Engineer: The target is a sigma54-specific, Fis family two-component transcriptional regulator from Alphaproteobacteria: MLPIAQTGFMTVSLGKVLVVEDDMSVSRALARAVRSLGFDVATFGTGEELLRSPVSAGSAALLLDLHLPGLSGAELISVLRQHFPDLRIIVMTGRDIGGARDACLAAGAELYVTKPISRADLELALGAGTAAPERM

The starting binder is a nanobody: EVQLVESGGGLVQPGRSLTLSCAASGSVSTNGYSGWYRQAPGKQRELVAAINFRFTGYADSVKGRFTISRDNAKNSIYLQMNSLRPEDTALYYCARIENFFSEELYWGQGTQVTVSS

Predicted starting complex, target first:
Amino acid sequence: MLPIAQTGFMTVSLGKVLVVEDDMSVSRALARAVRSLGFDVATFGTGEELLRSPVSAGSAALLLDLHLPGLSGAELISVLRQHFPDLRIIVMTGRDIGGARDACLAAGAELYVTKPISRADLELALGAGTAAPERM
Amino acid sequence: EVQLVESGGGLVQPGRSLTLSCAASGSVSTNGYSGWYRQAPGKQRELVAAINFRFTGYADSVKGRFTISRDNAKNSIYLQMNSLRPEDTALYYCARIENFFSEELYWGQGTQVTVSS
């Protein structure tokens, strides 16, 4: 069996996905799942880290935890829509509280899903775009 | 357990075309990552083309000449190789990731493509 570690010989990406999740074990598991679908992944622990990072430009999709330290929820989504107008935002939550879904969608989220995120959820979320997530 | 079998390799002249096929037995999700890789003698294995449930991608050296495709009913992926060049000579492997939370690839045994005058 040949090793399949993604480093070194994976020279073609099917797109770039951003993840904002403050729980490191959840973030690592989600990154592995997203990479298993052929995407490059950048992870952030806060919305502020995402907003400061140059890698966020040109990304096709964001998986965004609803409950983050600092800027979060519909407020964060509104800021993200101003900075990255083409970024598709998918909200994730461990707990669906009344009004949060409607507020996030009104602020510009494309989808709102509950954790843990299934393969079907990821395929739906990451495949909904009309163009390739990474432009060359 | 997944077994991958490549076919369609051979000896062809520059400028000609070949279609490689990779059939998977056993099971499994056809929406995950699949790819064609190649390894020329003395070189590292390189990704040539990749496909998942929605998107395709190509190495710069093959863009416009090679096309990856999938037939879910036959549990197969294909590589159409047009305008072949001597530098495309290599052993071509298909590979798939079958495990949603793993990046482990399952590999075929490879099919040889030789492009020579």

Where do they meet?

Analyst: The binder covers the target's helical stretch from Ala29 to Leu37, the adjoining Gly38 and Phe39, a helix running through Arg119 and Gly127, and loop residues including Val12 and Leu14. Numbering is sequential along each chain, with no antibody scheme. All structures and binding outcomes here are computed, and none is measured.

Engineer: The first candidate carries Asn31Arg and Ile97Asn. Asn31 in CDR1 grazes target Leu37, Arg119 and Glu123, while Ile97 in CDR3 rests on target Ser36. Does predicted binding survive intact?

Analyst: No, it is predicted to weaken sharply, with no reliable pose. Arginine may be repelled by target Arg119, or asparagine may give up useful packing. The start remains the running best.

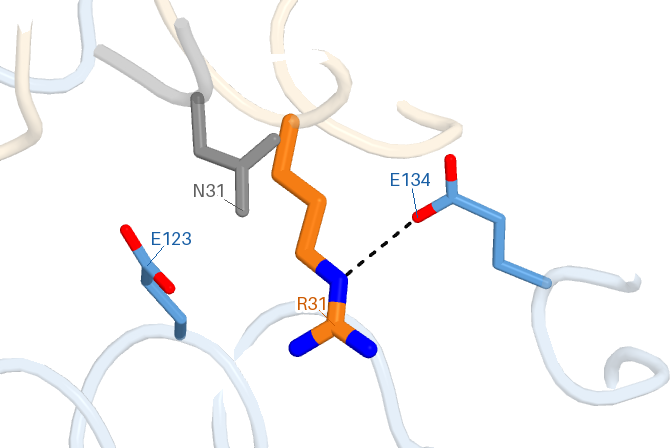
Asn31Arg with target Glu123 and Glu134, showing the old side chain in gray, the new in orange and target residues in blue. The close-ups each come from a single predicted structure, whose polar contacts are dashed; the text goes by what most predictions agree on, which may be fewer bonds.

Engineer: Ser29 in CDR1 has no consistent target contact. Give a verdict on Ser29Lys: tighter, looser or the same?

Analyst: Much looser in the prediction, with the binder's placement uncertain. No lost contact explains this, though repulsion from nearby target Arg119 is possible.

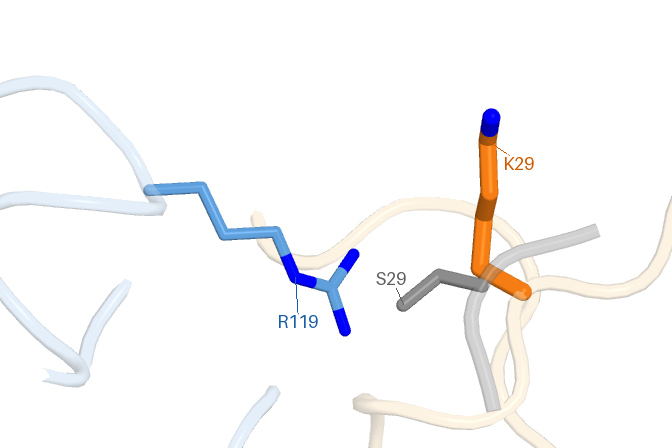
Ser29Lys overlaid on the earlier pose, with target Arg119.

Engineer: Tyr58 in CDR2 brushes target Val12, and Glu103 in CDR3 forms a salt bridge with target Arg35. What is the impact of Tyr58Phe with Glu103Arg?

Analyst: Predicted binding strength drops steeply, and no clear pose emerges. Turning an attractive charge pair into a repulsive one is the likelier cause, although the mutations are not separated.

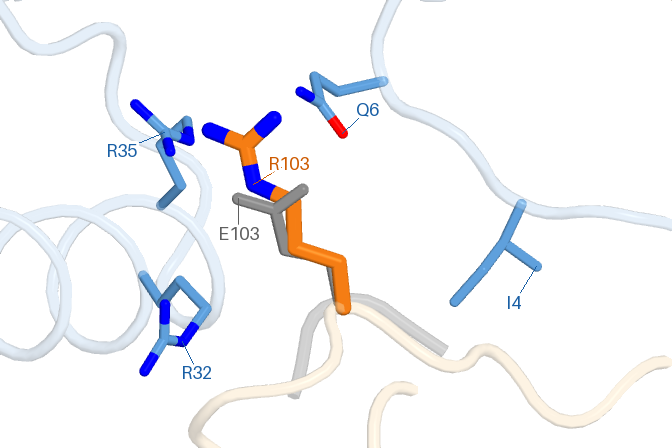
Glu103Arg overlaid on the earlier pose, with target Ile4, Gln6, Arg32 and Arg35.

Engineer: What would you expect from Ser29Ala with Arg54Met? Ser29 lacks a steady partner, while Arg54 in CDR2 hydrogen-bonds to the backbone of target Gly127 and Gly129.

Analyst: Expect much weaker binding, without a dependable pose. Methionine's side chain cannot donate hydrogen bonds, which may release the end of that target helix.

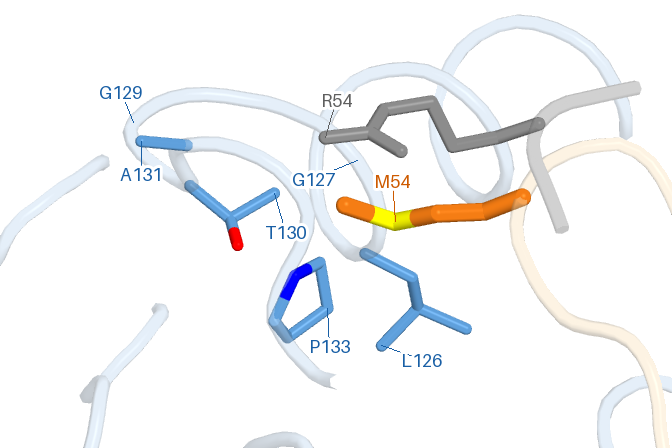
Arg54Met with target Leu126, Gly127, Gly129 and Thr130.

Engineer: Ala50 in CDR2 sits against target Leu14, and Ser102 in CDR3 skims target Ser36. Does binding survive Ala50Gly with Ser102Thr?

Analyst: No, predicted binding weakens. Gly50 hardly reaches Leu14, and Thr102 has no steady partner. The binder's Phe55 also loses target Leu14, its Arg54 loses target Gly129, and its Phe100 loses target Ser118. Alanine's methyl group may support the surrounding packing.

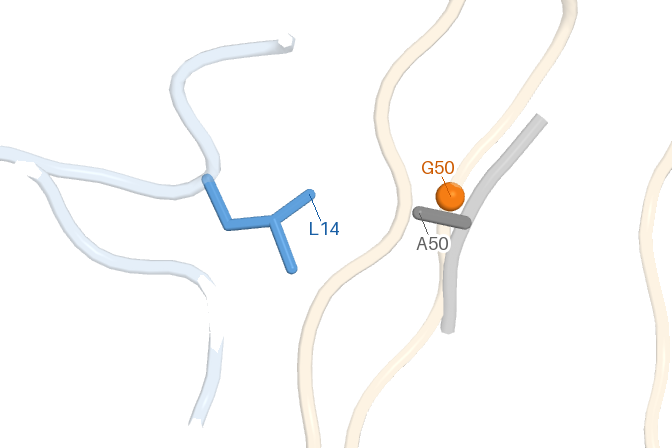
Ala50Gly with target Leu14.

Engineer: Tyr33 in CDR1 lies against target Leu37 and Gly38, while Ile51 in CDR2 just reaches target Leu14. Your verdict on Tyr33Gly with Ile51Phe?

Analyst: Far looser, as modelled, with no trustworthy placement. Removing the ring at 33 probably leaves a gap, and adding one at 51 could strain the binder.

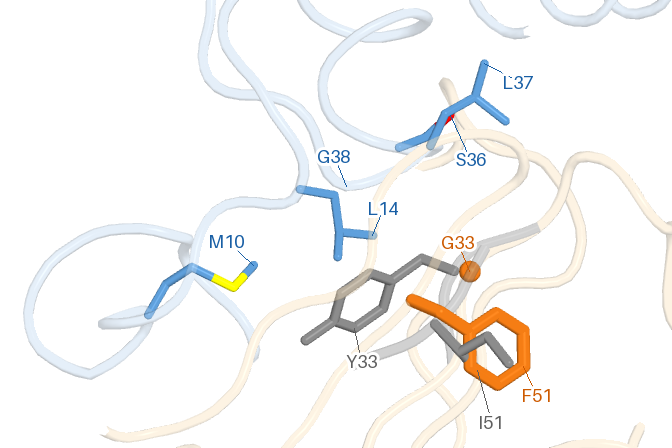
Tyr33Gly and Ile51Phe overlaid on the earlier pose, with target Leu14, Leu37 and Gly38.

Engineer: Asn52 in CDR2 contacts target Leu14 and hydrogen-bonds to the backbone of target Leu37. Glu103 pairs with target Arg35. Identify the impact of Asn52Arg with Glu103Asp.

Analyst: Computed binding strength decreases greatly, leaving the pose unresolved. Aspartate keeps the charge, so I suspect the long arginine, which may not fit where asparagine meets the backbone.

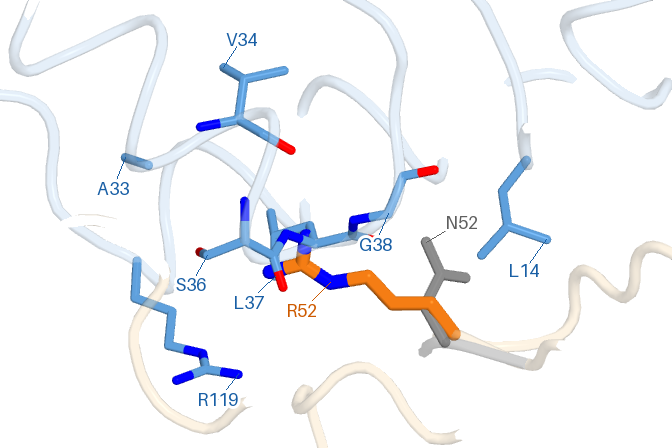
Asn52Arg overlaid on the earlier pose, with target Leu14, Ser36, Leu37 and Gly38.

Engineer: Phe53 in CDR2 nestles among target Leu37, Phe39, Glu123, Leu126 and Gly127, and Ser102 skims target Ser36. What should I expect from Phe53Leu with Ser102Asp?

Analyst: Expect far weaker binding and no settled pose. Leucine may underfill the space between the target helices, though the new charge could also contribute.

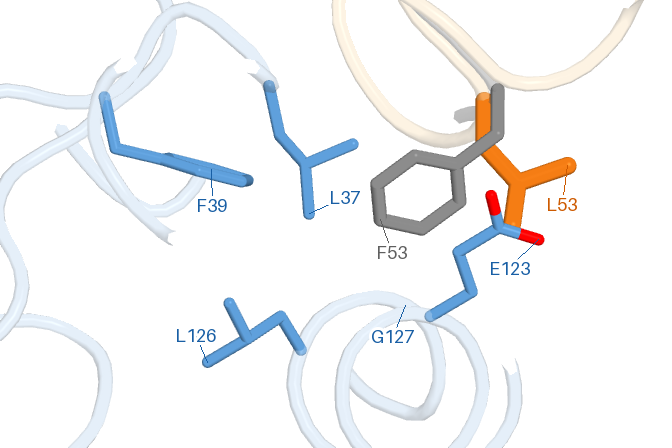
Phe53Leu overlaid on the earlier pose, with target Leu37, Phe39, Glu123 and Leu126.

Engineer: Does binding survive Tyr33Ile with Phe53His? Both original rings lean on target Leu37.

Analyst: No, it is predicted to weaken severely, and the placement is unreliable. Histidine is more polar than phenylalanine and isoleucine lacks a flat face, so either could spoil this hydrophobic packing.

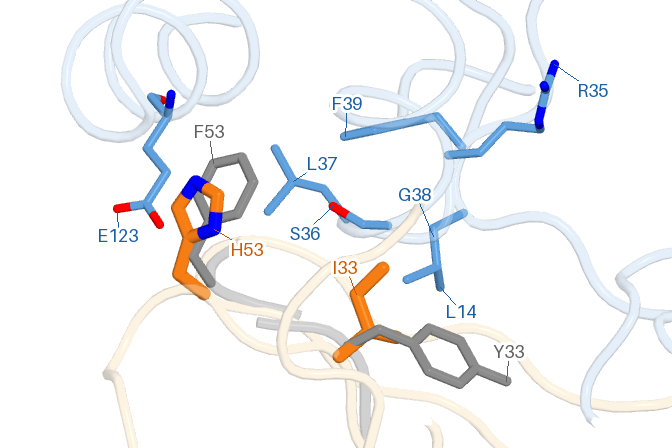
Phe53His and Tyr33Ile overlaid on the earlier pose, with target Leu37, Gly38, Phe39 and Glu123.

Engineer: Glu103Trp alone replaces the partner of target Arg35. Tighter, looser or the same?

Analyst: Much looser by prediction, with no convincing pose. This isolates position 103 and suggests that it needs the negative charge, cannot take the bulk, or both.

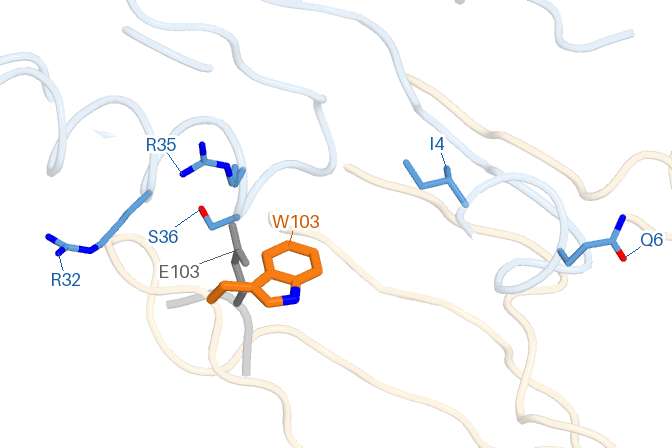
Glu103Trp with target Ile4, Arg32, Arg35 and Ser36.

Engineer: What is the impact of Tyr33Phe with Phe53Leu? The original residues share target Leu37, with Tyr33 also covering target Gly38.

Analyst: Predicted binding strength falls a long way, and the pose is again uncertain. Every candidate replacing Phe53 so far fares badly, which points to that ring, though each has a second mutation.

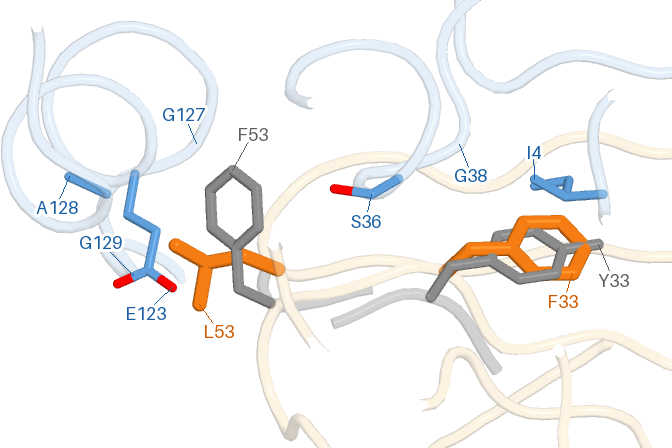
Phe53Leu and Tyr33Phe with target Ile4, Gly38, Glu123 and Gly127.

Engineer: Phe55 in CDR2 touches target Leu14, Phe39, Ala132 and Pro133, while Asn99 in CDR3 grazes target Ser36. What would you expect from Phe55Met with Asn99Leu?

Analyst: Expect much weaker binding, with no well-defined complex. Flexible methionine may cover that hydrophobic patch less well than a ring, or leucine may disturb CDR3. The start is still the running best.

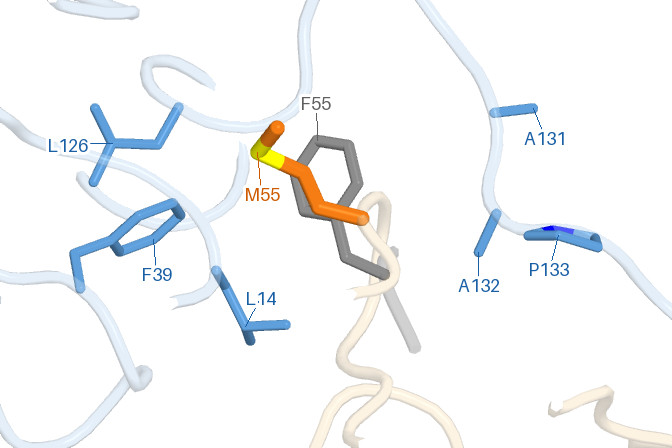
Phe55Met with target Leu14, Phe39, Ala132 and Pro133.

Engineer: Tyr33 rests on target Leu37 and Gly38, and Glu103 pairs with target Arg35. Does binding survive Tyr33Phe with Glu103Asp?

Analyst: Yes, and it is predicted to improve, so both enter the running best. Phe33 meets target Ile4 and Gly38 and makes a backbone hydrogen bond with target Ser36. Asp103 keeps the salt bridge and bonds backbone to backbone with Ile4. The binder's Tyr37 and Trp107 also gain target Thr7.

The slightly smaller side chains may let the target's N-terminal segment settle closer, though neither earns the credit alone. Their earlier poor showings now look more attributable to Asn52Arg and Phe53Leu.

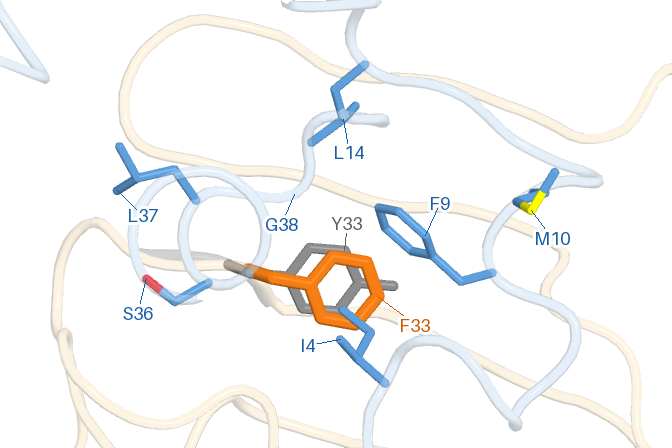
Tyr33Phe with target Ile4, Ser36, Leu37 and Gly38.

Engineer: In this running best, Ser29 hydrogen-bonds to target Arg119. Your verdict on Ser29Tyr?

Analyst: Tighter in the prediction, and it is carried forward. Tyr29 lies across target Ser36, Leu37, Arg119 and Glu123, hydrogen-bonding to the last. Binder Asp103 gains packing with target Arg32 and Arg35, while binder Phe53 loses target Phe39. Tyrosine probably helps by spanning both helices with a ring and a polar tip.

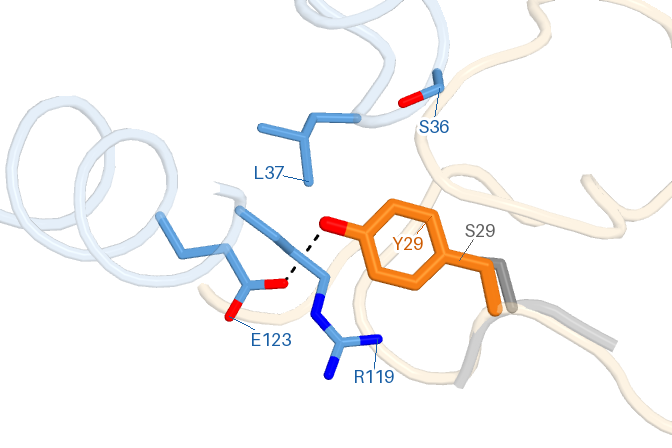
Ser29Tyr with target Ser36, Leu37, Arg119 and Glu123.

Engineer: Ala50 still sits against target Leu14. Identify the impact of Ala50Trp.

Analyst: Modelled binding strength decreases sharply, so alanine stays. Trp50 reaches target Val12 as well as Leu14, but binder Asn52 loses Leu14 and binder Tyr29 loses its packing against target Glu123. The large ring may wedge the surfaces apart.

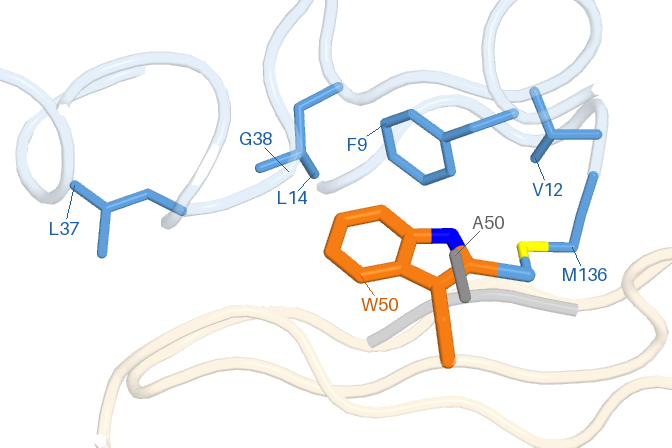
Ala50Trp with target Phe9, Val12, Leu14 and Leu37.

Engineer: In CDR3, Asn99 grazes target Ser36, and Phe101 now only brushes target Arg32. What would you expect from Asn99Gly with Phe101Arg?

Analyst: Expect stronger binding, probably, and both join the running best. Gly99 remains marginal, while Arg101 lies along target Arg32 and Ala33 and its backbone bonds to Ser36, replacing the bond from binder Phe100. Binder Phe53 regains target Phe39, though Tyr29 no longer packs against Ser36. Arginine's long stem may suit the helix surface, and glycine may help the loop bend.

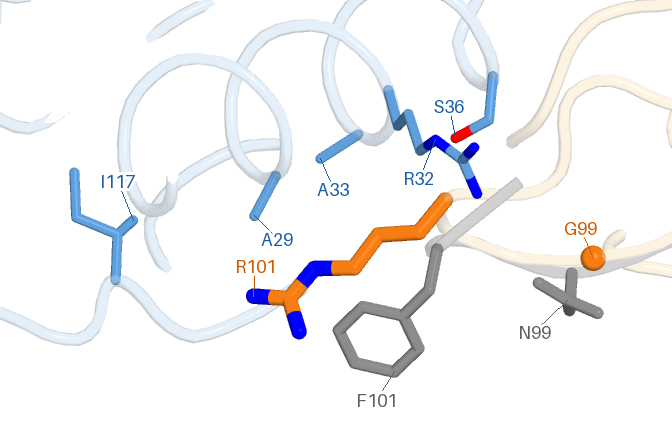
Phe101Arg and Asn99Gly with target Arg32, Ala33 and Ser36.

Engineer: In CDR2, Ile51 lightly touches target Leu14, and Gly57 skims target Val12, Ser13 and Leu14. Does binding survive Ile51Val with Gly57Phe?

Analyst: No, predicted binding weakens greatly, and neither is kept. Val51 still only grazes Leu14, while Phe57 rests on Val12. The binder's Tyr29 and Glu104 gain target Ser36 and Met1, respectively, but its Phe53 loses target Phe39. The contacts alone do not explain so large a drop, though crowding beside the target loop might.

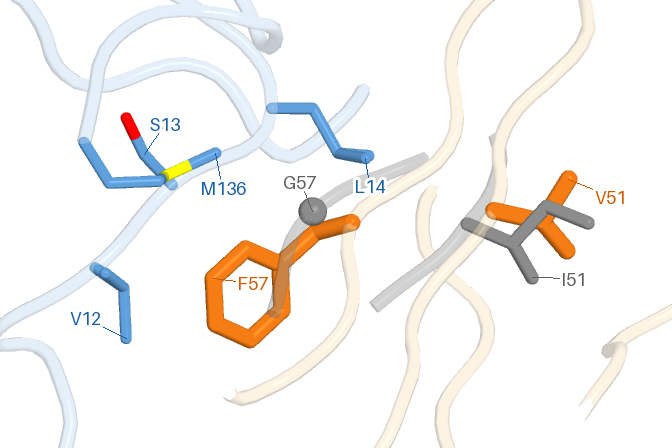
Gly57Phe and Ile51Val with target Val12, Ser13 and Leu14.

Engineer: Tyr29 contacts target Leu37 and Arg119 and bonds to target Glu123, while Phe55 covers target Leu14 and Phe39. Tighter, looser or the same with Tyr29Asp and Phe55Gly?

Analyst: Looser, as computed, so the running best stands. Asp29 forms a salt bridge with Arg119, but Gly55 scarcely reaches Leu14, and binder Arg54 loses its bond to target Gly127. The bridge and new packing against target Phe9 and Leu126 apparently cannot repay the loss of both rings.

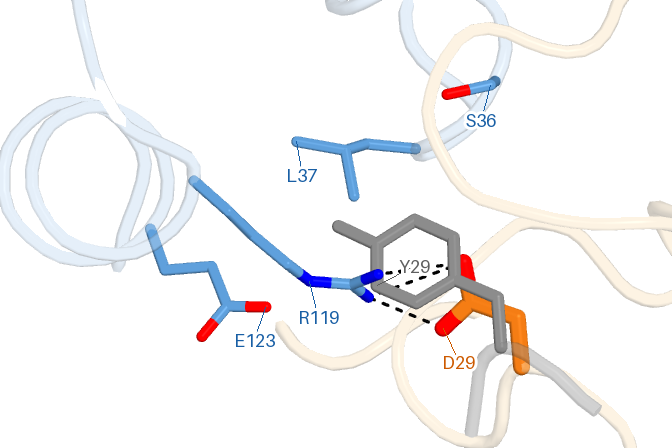
Tyr29Asp with target Ser36, Leu37, Arg119 and Glu123.

Engineer: Which candidate is best overall?

Analyst: The one combining Ser29Tyr, Tyr33Phe, Asn99Gly, Phe101Arg and Glu103Asp. It has a confidently modelled interface and is predicted to bind far better than the start: EVQLVESGGGLVQPGRSLTLSCAASGSVYTNGFSGWYRQAPGKQRELVAAINFRFTGYADSVKGRFTISRDNAKNSIYLQMNSLRPEDTALYYCARIEGFRSDELYWGQGTQVTVSS

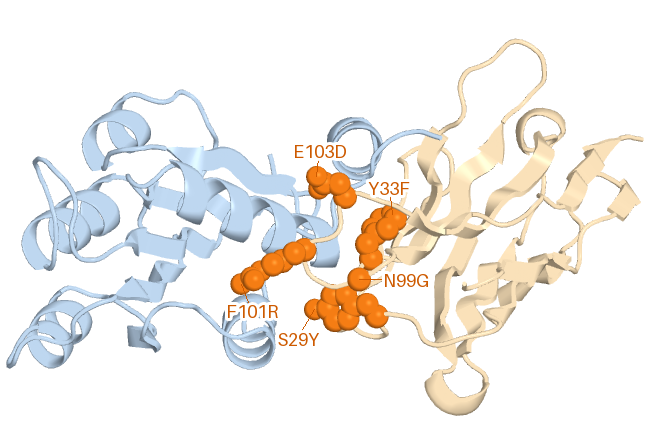
The final complex, with the target pale blue, the binder pale orange and side chains that differ from the start as orange spheres.

Engineer: What does this target want from a binder?

Analyst: The predictions favor aromatic rings around target Leu37, Gly38 and Phe39: phenylalanine at binder positions 33, 53 and 55, and tyrosine at 29, which also bonds to target Glu123. They favor keeping binder Asn52 and Arg54 for hydrogen bonds to the target backbone, and a small alanine at 50 against target Leu14.

In CDR3, they favor an acid at 103 facing target Arg32 and Arg35, with the binder's Ile97, Phe100 and Arg101 lying along that helix and glycine at 99. Many of these preferences rest on paired mutations, so the evidence is cleanest at 29, 50 and 103.

They argue against lysine at 29, removing the acid at 103, stripping the CDR1 and CDR2 rings, and forcing bulky side chains against target Val12 and Leu14, even when that adds a contact.